User: A lone aspartate sits among arginines and small or nonpolar residues at a site on an ASCH domain-containing protein from Nocardiaceae. The target sequence is: MIFTDRVARGIASGKVTRVFRRWAAPRVRVGTKLHTKAGVVEIVSVDRVDTKDISDDDARAAGEQSLAALSATLRGTELDPVFRIEVRYTGPDERIELSDRADLSELEVGEISSALERLDRASRRGAWTTAVLVAVADNQGCRAAELATLLGREKESLKLDVRKLKNLGLTRSLDVGYEISSRGATYLRTIRSRSPA

The starting nanobody is: QVQLQESGGGLVQPGGSLRLSCAASGSTGPFLLMGWYRQPPGKQREWVATITQNEITNYADSVKGRFAISRDNAKNTVYLQMNDLKPEDTAVYYCNAVGILGLSWGQGTQVTVSS

Computed backbone of the complex, before any changes:
Amino acid sequence: MIFTDRVARGIASGKVTRVFRRWAAPRVRVGTKLHTKAGVVEIVSVDRVDTKDISDDDARAAGEQSLAALSATLRGTELDPVFRIEVRYTGPDERIELSDRADLSELEVGEISSALERLDRASRRGAWTTAVLVAVADNQGCRAAELATLLGREKESLKLDVRKLKNLGLTRSLDVGYEISSRGATYLRTIRSRSPA
Amino acid sequence: QVQLQESGGGLVQPGGSLRLSCAASGSTGPFLLMGWYRQPPGKQREWVATITQNEITNYADSVKGRFAISRDNAKNTVYLQMNDLKPEDTAVYYCNAVGILGLSWGQGTQVTVSS
């Protein structure tokens, strides 16, 4: 489930508390936390509704000027049910705040290394985490397709793996491409200083 | 700094075999990832094969079953055994290596498959 930047900012400000989707079945669960550019959004409720029961209050709570505007956002497949999804802002994305920290203790370096080792052991592709992190650091702003070519990887699986590094605060997504975070850069510098010369 | 040097390219007939080598110098191994790439005439560089530090291999579909990547960590060398070569395999072959200090590319070696 993806929000536009306008809707995500509306949720963060409290202006938007409802989102409407037309799906064959629910695609989110109560308690699901979604990461947006404006912060973390939690799913509070998911209710199936008839389109004729969608009100002007629903349109305002969804951040739309009118019921007609809200209706225009729904896909045109009328056979699928409509879900009214209540949402709540739960705070800034801790991954972004974590990624801005430039200093790391020995304990924090060890915790990052342990997390990367777990990811590497879980992968049927073999160890990948440090190689991806180095490639991002050497190719700041590189798009997923270009990064995938550099690493000999399929693009979509690489995007999922880069997201795992982002969840650890080691990379950040740009409007186009990826960059290493301050935390990721410090981590690399630290493990490089433990290597010869 | 890491320096990579490919060798083993040349001219071969279709159905033939070649073995490429790429030796790394100037860094302490082992490398996190080593790989082979190729640039066919008039085309962009494309991925061929990679091998991890744990020797897990991955191949492009176009070379699966014909090419084998391997590495010798004691020599900091990666190999590409190319069997059943086809005209479409004609390219400049590049190795790369990803170490903790960065990503490095070799200068390339020409492979030509022609009758």

How does it meet the target?

Expert: Its CDR3 loop lies against the target's helices, reaching that aspartate, Asp138, and Arg192. CDR2 meets the target loop around Arg125, while CDR1 and framework residues cover a nonpolar patch that includes the target's Leu150 and Leu151. Numbering is sequential along each chain, not by an antibody scheme. Every structure and outcome here is computed, and none comes from an experiment.

User: What does the nanobody's Gly102→Arg do in CDR3?

Expert: Gly102→Arg ranks far lower, with no reliable pose. The glycine only grazes the target's Val134, Asp138 and Arg192. Arginine might pair with the aspartate, but probably lacks room.

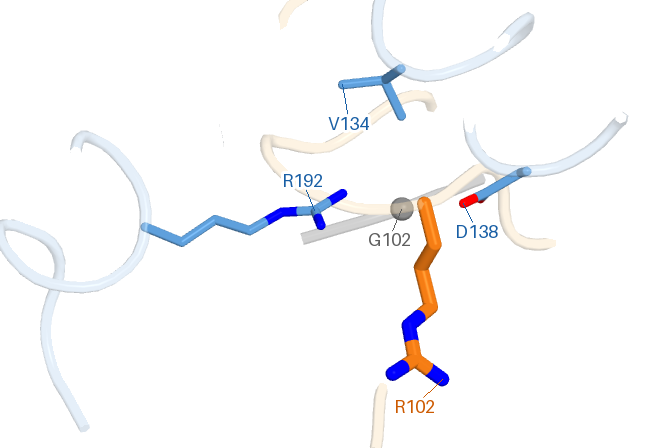
Gly102→Arg is overlaid on the parent's pose near Val134, Asp138 and Arg192, with the old residue gray, the new orange and the target blue. These views use one predicted model apiece and draw its polar contacts as dashes; the description keeps to bonds found in a majority of the models.

User: And Ile100→Val, in the same loop?

Expert: Ile100→Val ranks lower, and its placement is uncertain. Isoleucine rests on the target's Ile191 while its backbone hydrogen-bonds to Arg192. Valine, one carbon shorter, may fill that space less well.

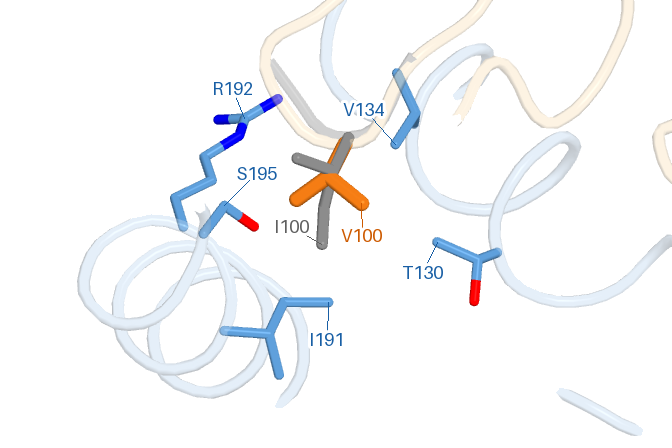
Ile100→Val is shown near the target's Ile191 and Arg192.

User: What about Asn58→Ala in CDR2?

Expert: With Asn58→Ala the design ranks far lower and has no dependable pose. The asparagine merely brushes the target's Arg125, so its contacts don't explain the drop.

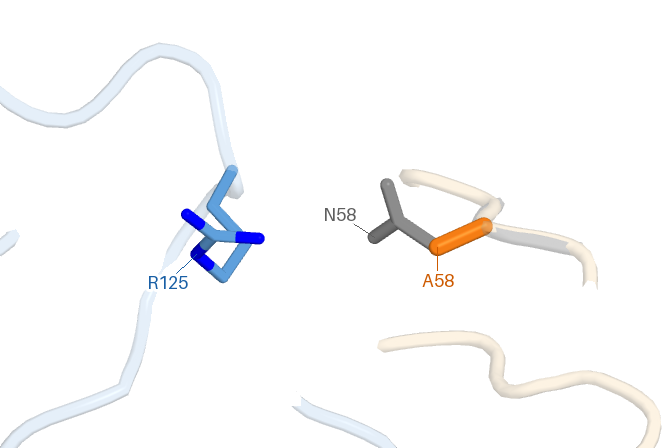
Asn58→Ala is overlaid on the parent's pose beside the target's Arg125.

User: How does Thr52→Ile fare?

Expert: Thr52→Ile ranks lower. Both side chains skim the target's Arg125 and Ala127, and the nanobody's Asn96 gains a hydrogen bond to the target's Leu150 backbone. This CDR2 position may prefer a polar group.

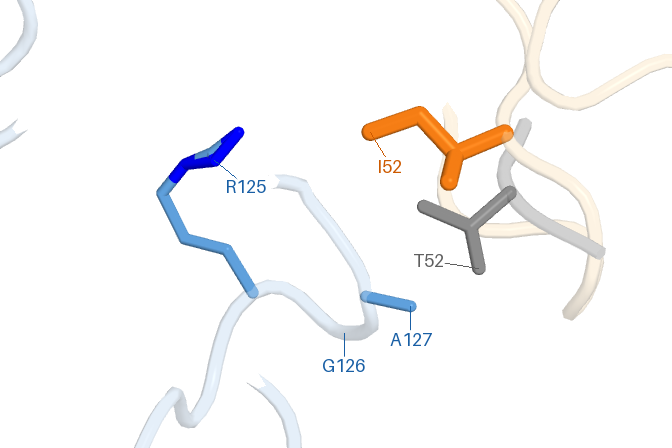
Thr52→Ile is shown with the target's Arg125, Gly126 and Ala127.

User: Back in CDR3, what comes of Val98→Leu?

Expert: Val98→Leu ranks far lower, leaving the pose unresolved. Valine nestles against the target's helical Ala131 and Val134. Leucine branches farther from the backbone, a shape that may fit poorly there.

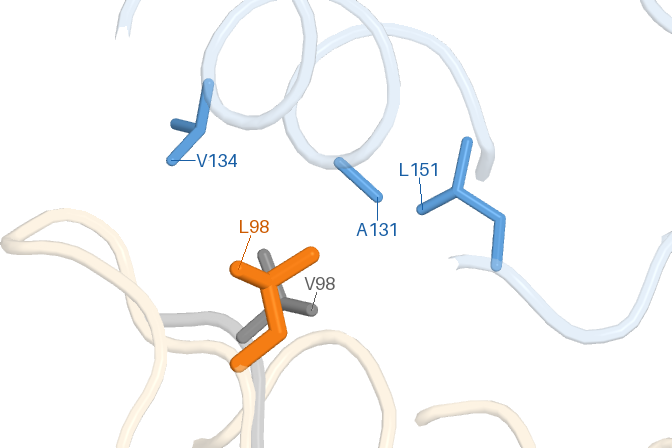
Val98→Leu is shown with the target's Ala131, Val134 and Leu151.

User: What about Ile56→Val + Asn58→Ala in CDR2?

Expert: Ile56→Val + Asn58→Ala ranks far lower, without a trustworthy pose. Ile56 normally leans on the target's Arg125, but Asn58→Ala alone causes a large drop too, so the valine can't be judged.

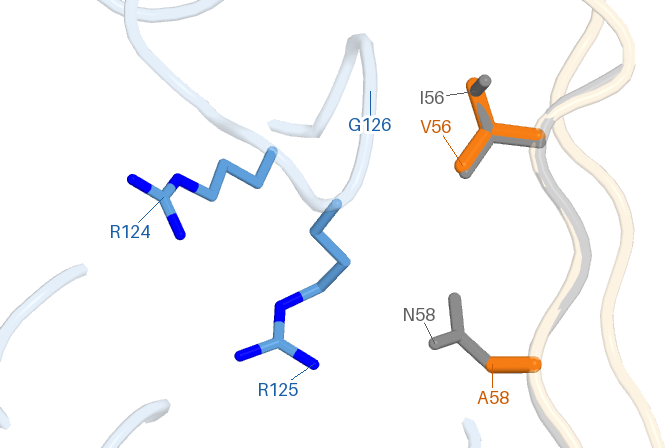
Ile56→Val + Asn58→Ala is overlaid on the parent's pose near the target's Arg124, Arg125 and Gly126.

User: And Leu103→Ser in CDR3?

Expert: Leu103→Ser ranks lower. Serine keeps the backbone hydrogen bond to the target's Asp138 and adds one from its side chain, which apparently doesn't make up for the lost nonpolar bulk.

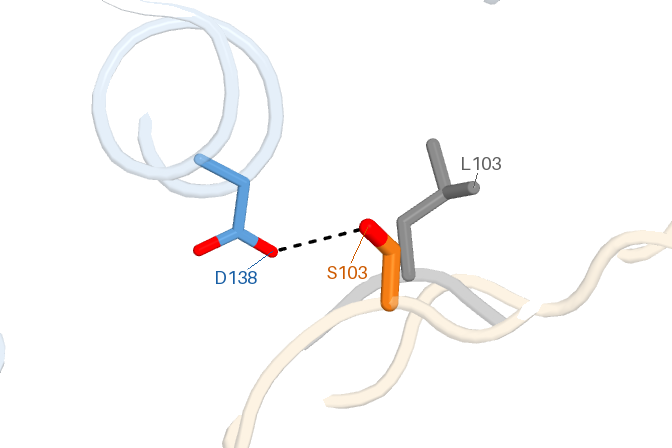
Leu103→Ser is shown beside the target's Asp138.

User: What does Thr50→Asp + Gly102→Arg do?

Expert: Thr50→Asp + Gly102→Arg ranks far lower and yields no clear pose. Thr50, in CDR2, lightly touches the target's Leu151 and Gly152. The arginine could account for the drop by itself, leaving the aspartate's effect unknown.

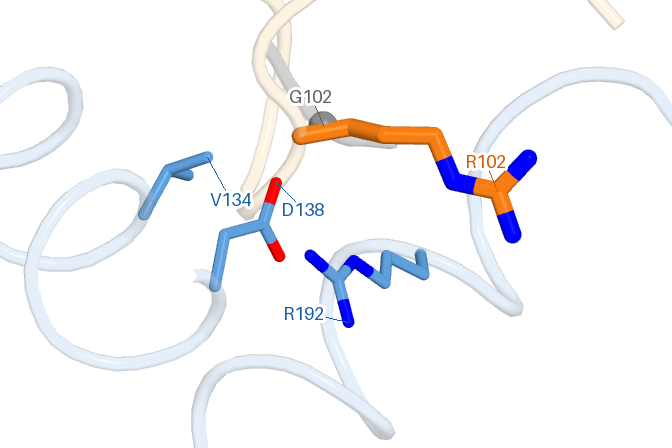
Gly102→Arg is overlaid on the parent's pose by the target's Val134, Asp138 and Arg192.

User: How about Thr28→Lys + Leu101→Arg?

Expert: Thr28→Lys + Leu101→Arg ranks far lower, with its docking unsettled. Thr28, in CDR1, has no consistent contact, while Leu101 lies against the target's Arg192. Repulsion between arginines is plausible, though neither swap is isolated.

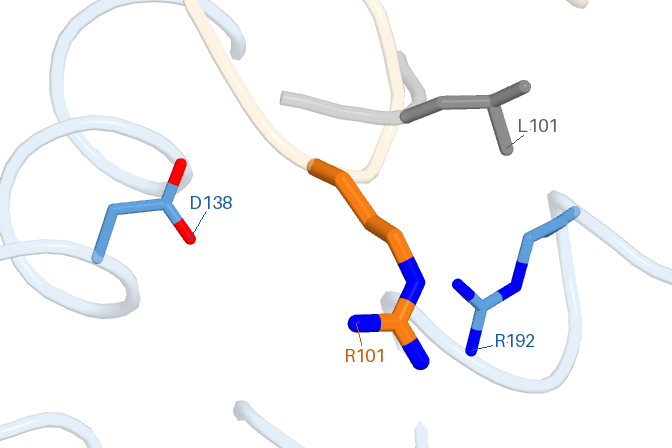
Leu101→Arg is shown with the target's Asp138 and Arg192.

User: What happens with Leu103→Ile?

Expert: Leu103→Ile ranks about level, so the parent sequence stays. Isoleucine retains the backbone bond to the target's Asp138 and adds packing on Ala135, to no evident advantage.

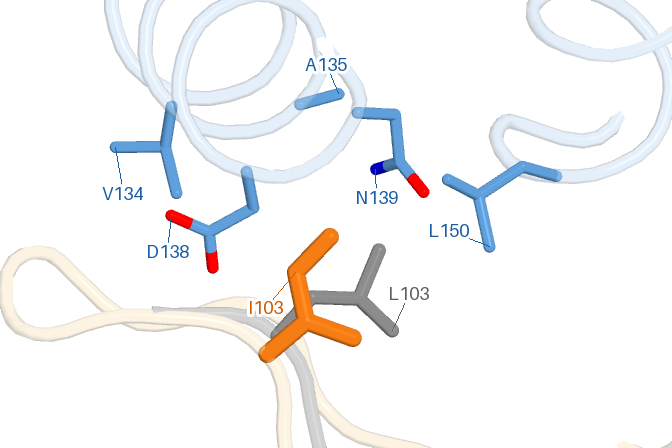
Leu103→Ile is shown near the target's Ala135 and Asp138.

User: And Thr28→Val + Leu103→Ile?

Expert: Thr28→Val + Leu103→Ile ranks higher and becomes the parent sequence. Ile103 makes the same contacts as in the previous step, and Val28 just reaches the target's Ala197. Since the isoleucine alone is neutral, the valine or the pairing seems responsible, though so faint a contact explains little.

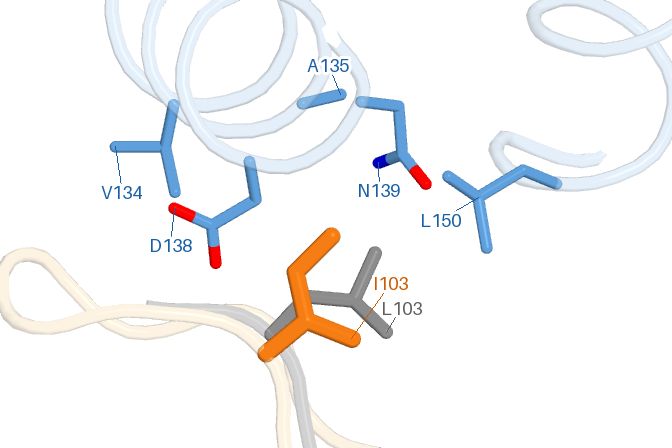
Leu103→Ile is shown among the target's Val134, Ala135, Asp138, Asn139 and Leu150.

User: On that parent, what does Leu101→Phe + Gly102→Leu do?

Expert: Leu101→Phe + Gly102→Leu ranks far lower, and no convincing pose emerges. Both swaps add bulk beside the target's Arg192. Crowding at position 102 would echo the arginine result, but this step can't separate them.

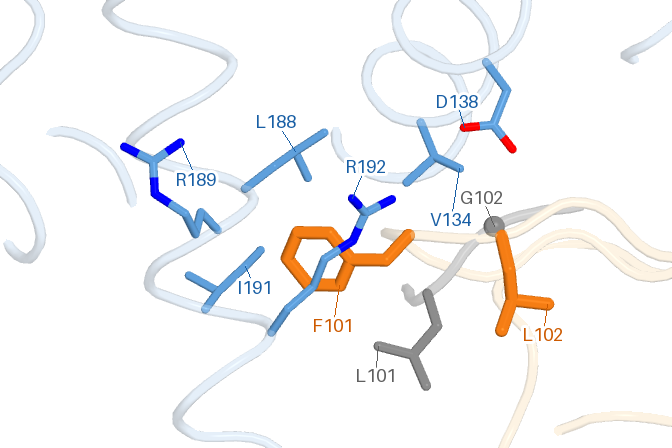
Leu101→Phe + Gly102→Leu is overlaid on the parent's pose near the target's Val134, Asp138 and Arg192.

User: What about Leu101→Phe alone?

Expert: Leu101→Phe ranks higher and is carried forward. Leucine packs only against the target's Arg192, whereas the broader ring also covers Pro196 and Ala197. That seems to outweigh losing a hydrogen bond the parent makes from framework Tyr37 to the target's Thr149 backbone. It also implicates Gly102→Leu in the previous drop.

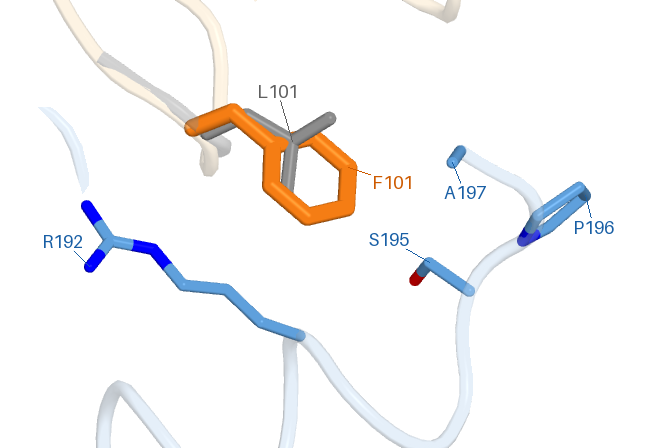
Leu101→Phe is shown with the target's Arg192, Ser195, Pro196 and Ala197.

User: How does Leu32→Tyr fare in CDR1?

Expert: Leu32→Tyr ranks lower. Either residue sits on the target's Thr130 and Ala131. Tyr37 regains its bond to the target's Thr149, but Phe101 loses Ala197, so the larger side chain may shift the nanobody's seating.

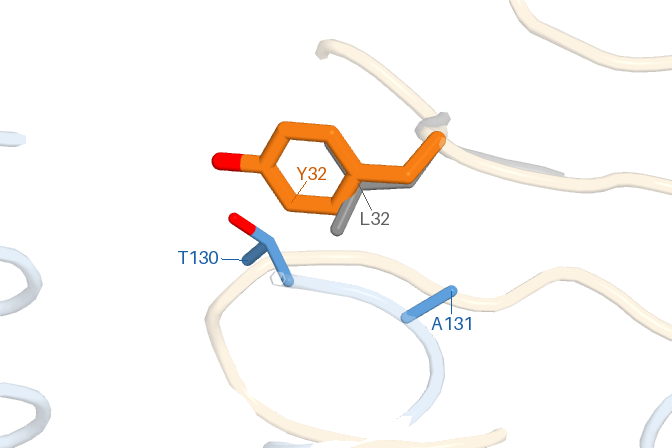
Leu32→Tyr is shown against the target's Thr130 and Ala131.

User: What comes of Thr52→Asn + Gly99→Asp?

Expert: Thr52→Asn + Gly99→Asp ranks higher, giving a new parent sequence. Where threonine only skims the target's loop, Asn52 hydrogen-bonds to the backbone of Arg125 and Ala127. The nanobody's Gln53 now packs against Ala127, and Asn54 bonds to that residue's backbone. Asp99 in CDR3, like the glycine, hardly meets the target's Val134. An amide suits exposed backbone, which suggests CDR2 supplies the gain, but neither swap is tested alone.

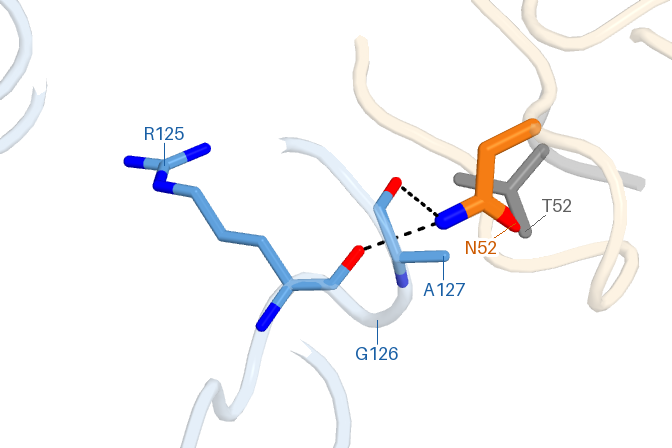
Thr52→Asn is shown with the target's Arg125, Gly126 and Ala127.

User: And Val98→Ile?

Expert: Val98→Ile ranks higher and joins the parent sequence. Isoleucine keeps the packing on the target's Val134 but not Ala131, while Tyr37 gains packing on the target's Thr149 and Ile103 on Asp138. Unlike leucine, isoleucine shares valine's branch next to the backbone, so shape probably matters more than size.

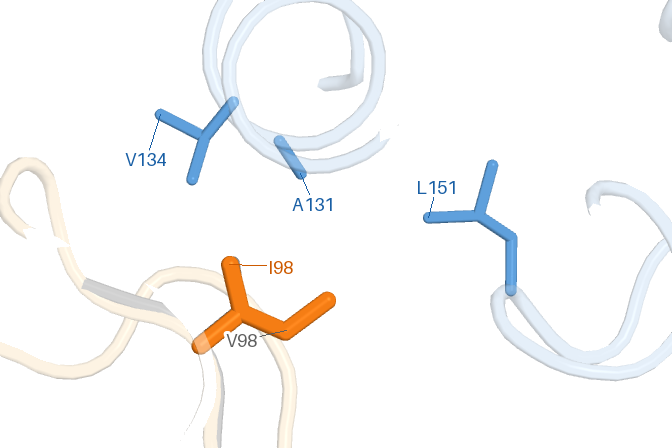
Val98→Ile is shown with the target's Ala131, Val134 and Leu151.

User: What does Ile56→Val + Asn96→Phe do?

Expert: Ile56→Val + Asn96→Phe ranks lower. Valine still rests on the target's Arg125, and Phe96 in CDR3 grazes Leu150 just as asparagine does. The contacts don't reveal which swap is costly.

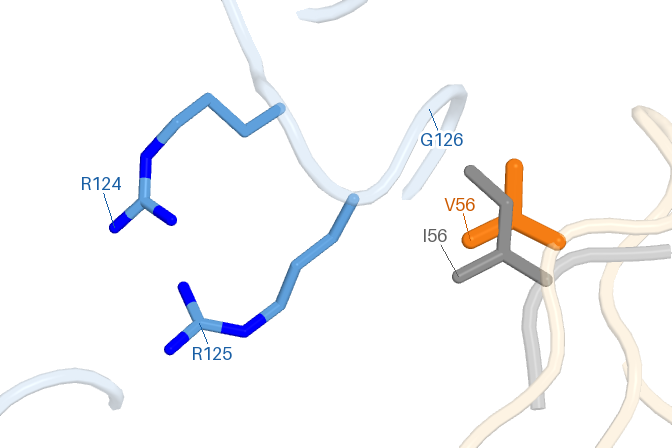
Ile56→Val is shown with the target's Arg124, Arg125 and Gly126.

User: How about Ile100→Pro?

Expert: Under Ile100→Pro the design ranks lower. The backbone hydrogen bond to the target's Arg192 survives, but the packing that isoleucine now makes against that arginine is gone. As with valine, a shorter reach may be the cause.

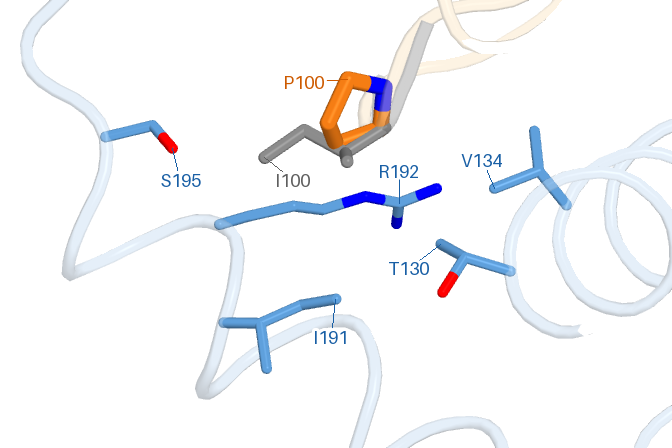
Ile100→Pro is shown near the target's Ile191, Arg192 and Ser195.

User: Which design comes out best overall?

Expert: The one carrying Thr28→Val + Thr52→Asn + Val98→Ile + Gly99→Asp + Leu101→Phe + Leu103→Ile. It ranks far higher than the start in predicted binding, and its interface is modelled with confidence. Its sequence is: QVQLQESGGGLVQPGGSLRLSCAASGSVGPFLLMGWYRQPPGKQREWVATINQNEITNYADSVKGRFAISRDNAKNTVYLQMNDLKPEDTAVYYCNAIDIFGISWGQGTQVTVSS

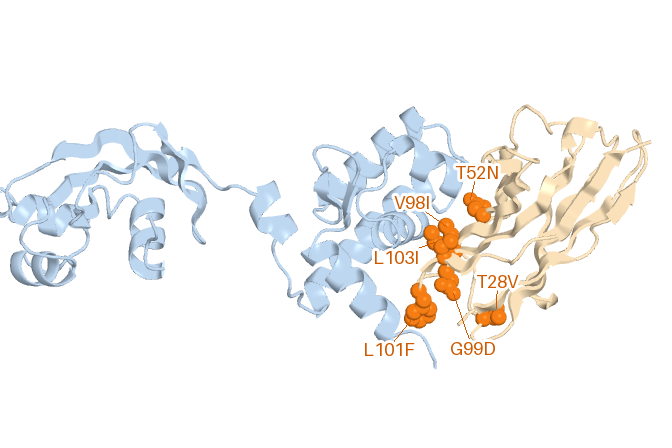
The final complex has the target in pale blue, the nanobody in pale orange and the changed side chains as orange spheres.

User: So what does this target want from a binder?

Expert: The predictions favor a largely nonpolar CDR3 against the target's helices: Ile98 on Val134, Ile100 and an aromatic Phe101 on Arg192, and isoleucine or leucine at 103. The backbone at 100 and 103 supplies hydrogen bonds to the target's Arg192 and Asp138, and position 102 does best as glycine.

In CDR2 they favor polar Asn52 and Asn54 facing the target's backbone at Arg125 and Ala127, with Ile56 against Arg125 and Asn58 retained. Leu32 and Leu33 in CDR1, with framework Tyr37, Trp47 and Trp105, cover the target's Thr130, Ala131 and the stretch from Thr149 to Gly152.

They disfavor bulk at 102, leucine at 98, shorter side chains at 100, serine at 103, tyrosine at 32, isoleucine at 52 and alanine at 58. Positive charge near the target's Arg192 also looks unpromising, though charge is never separated from size.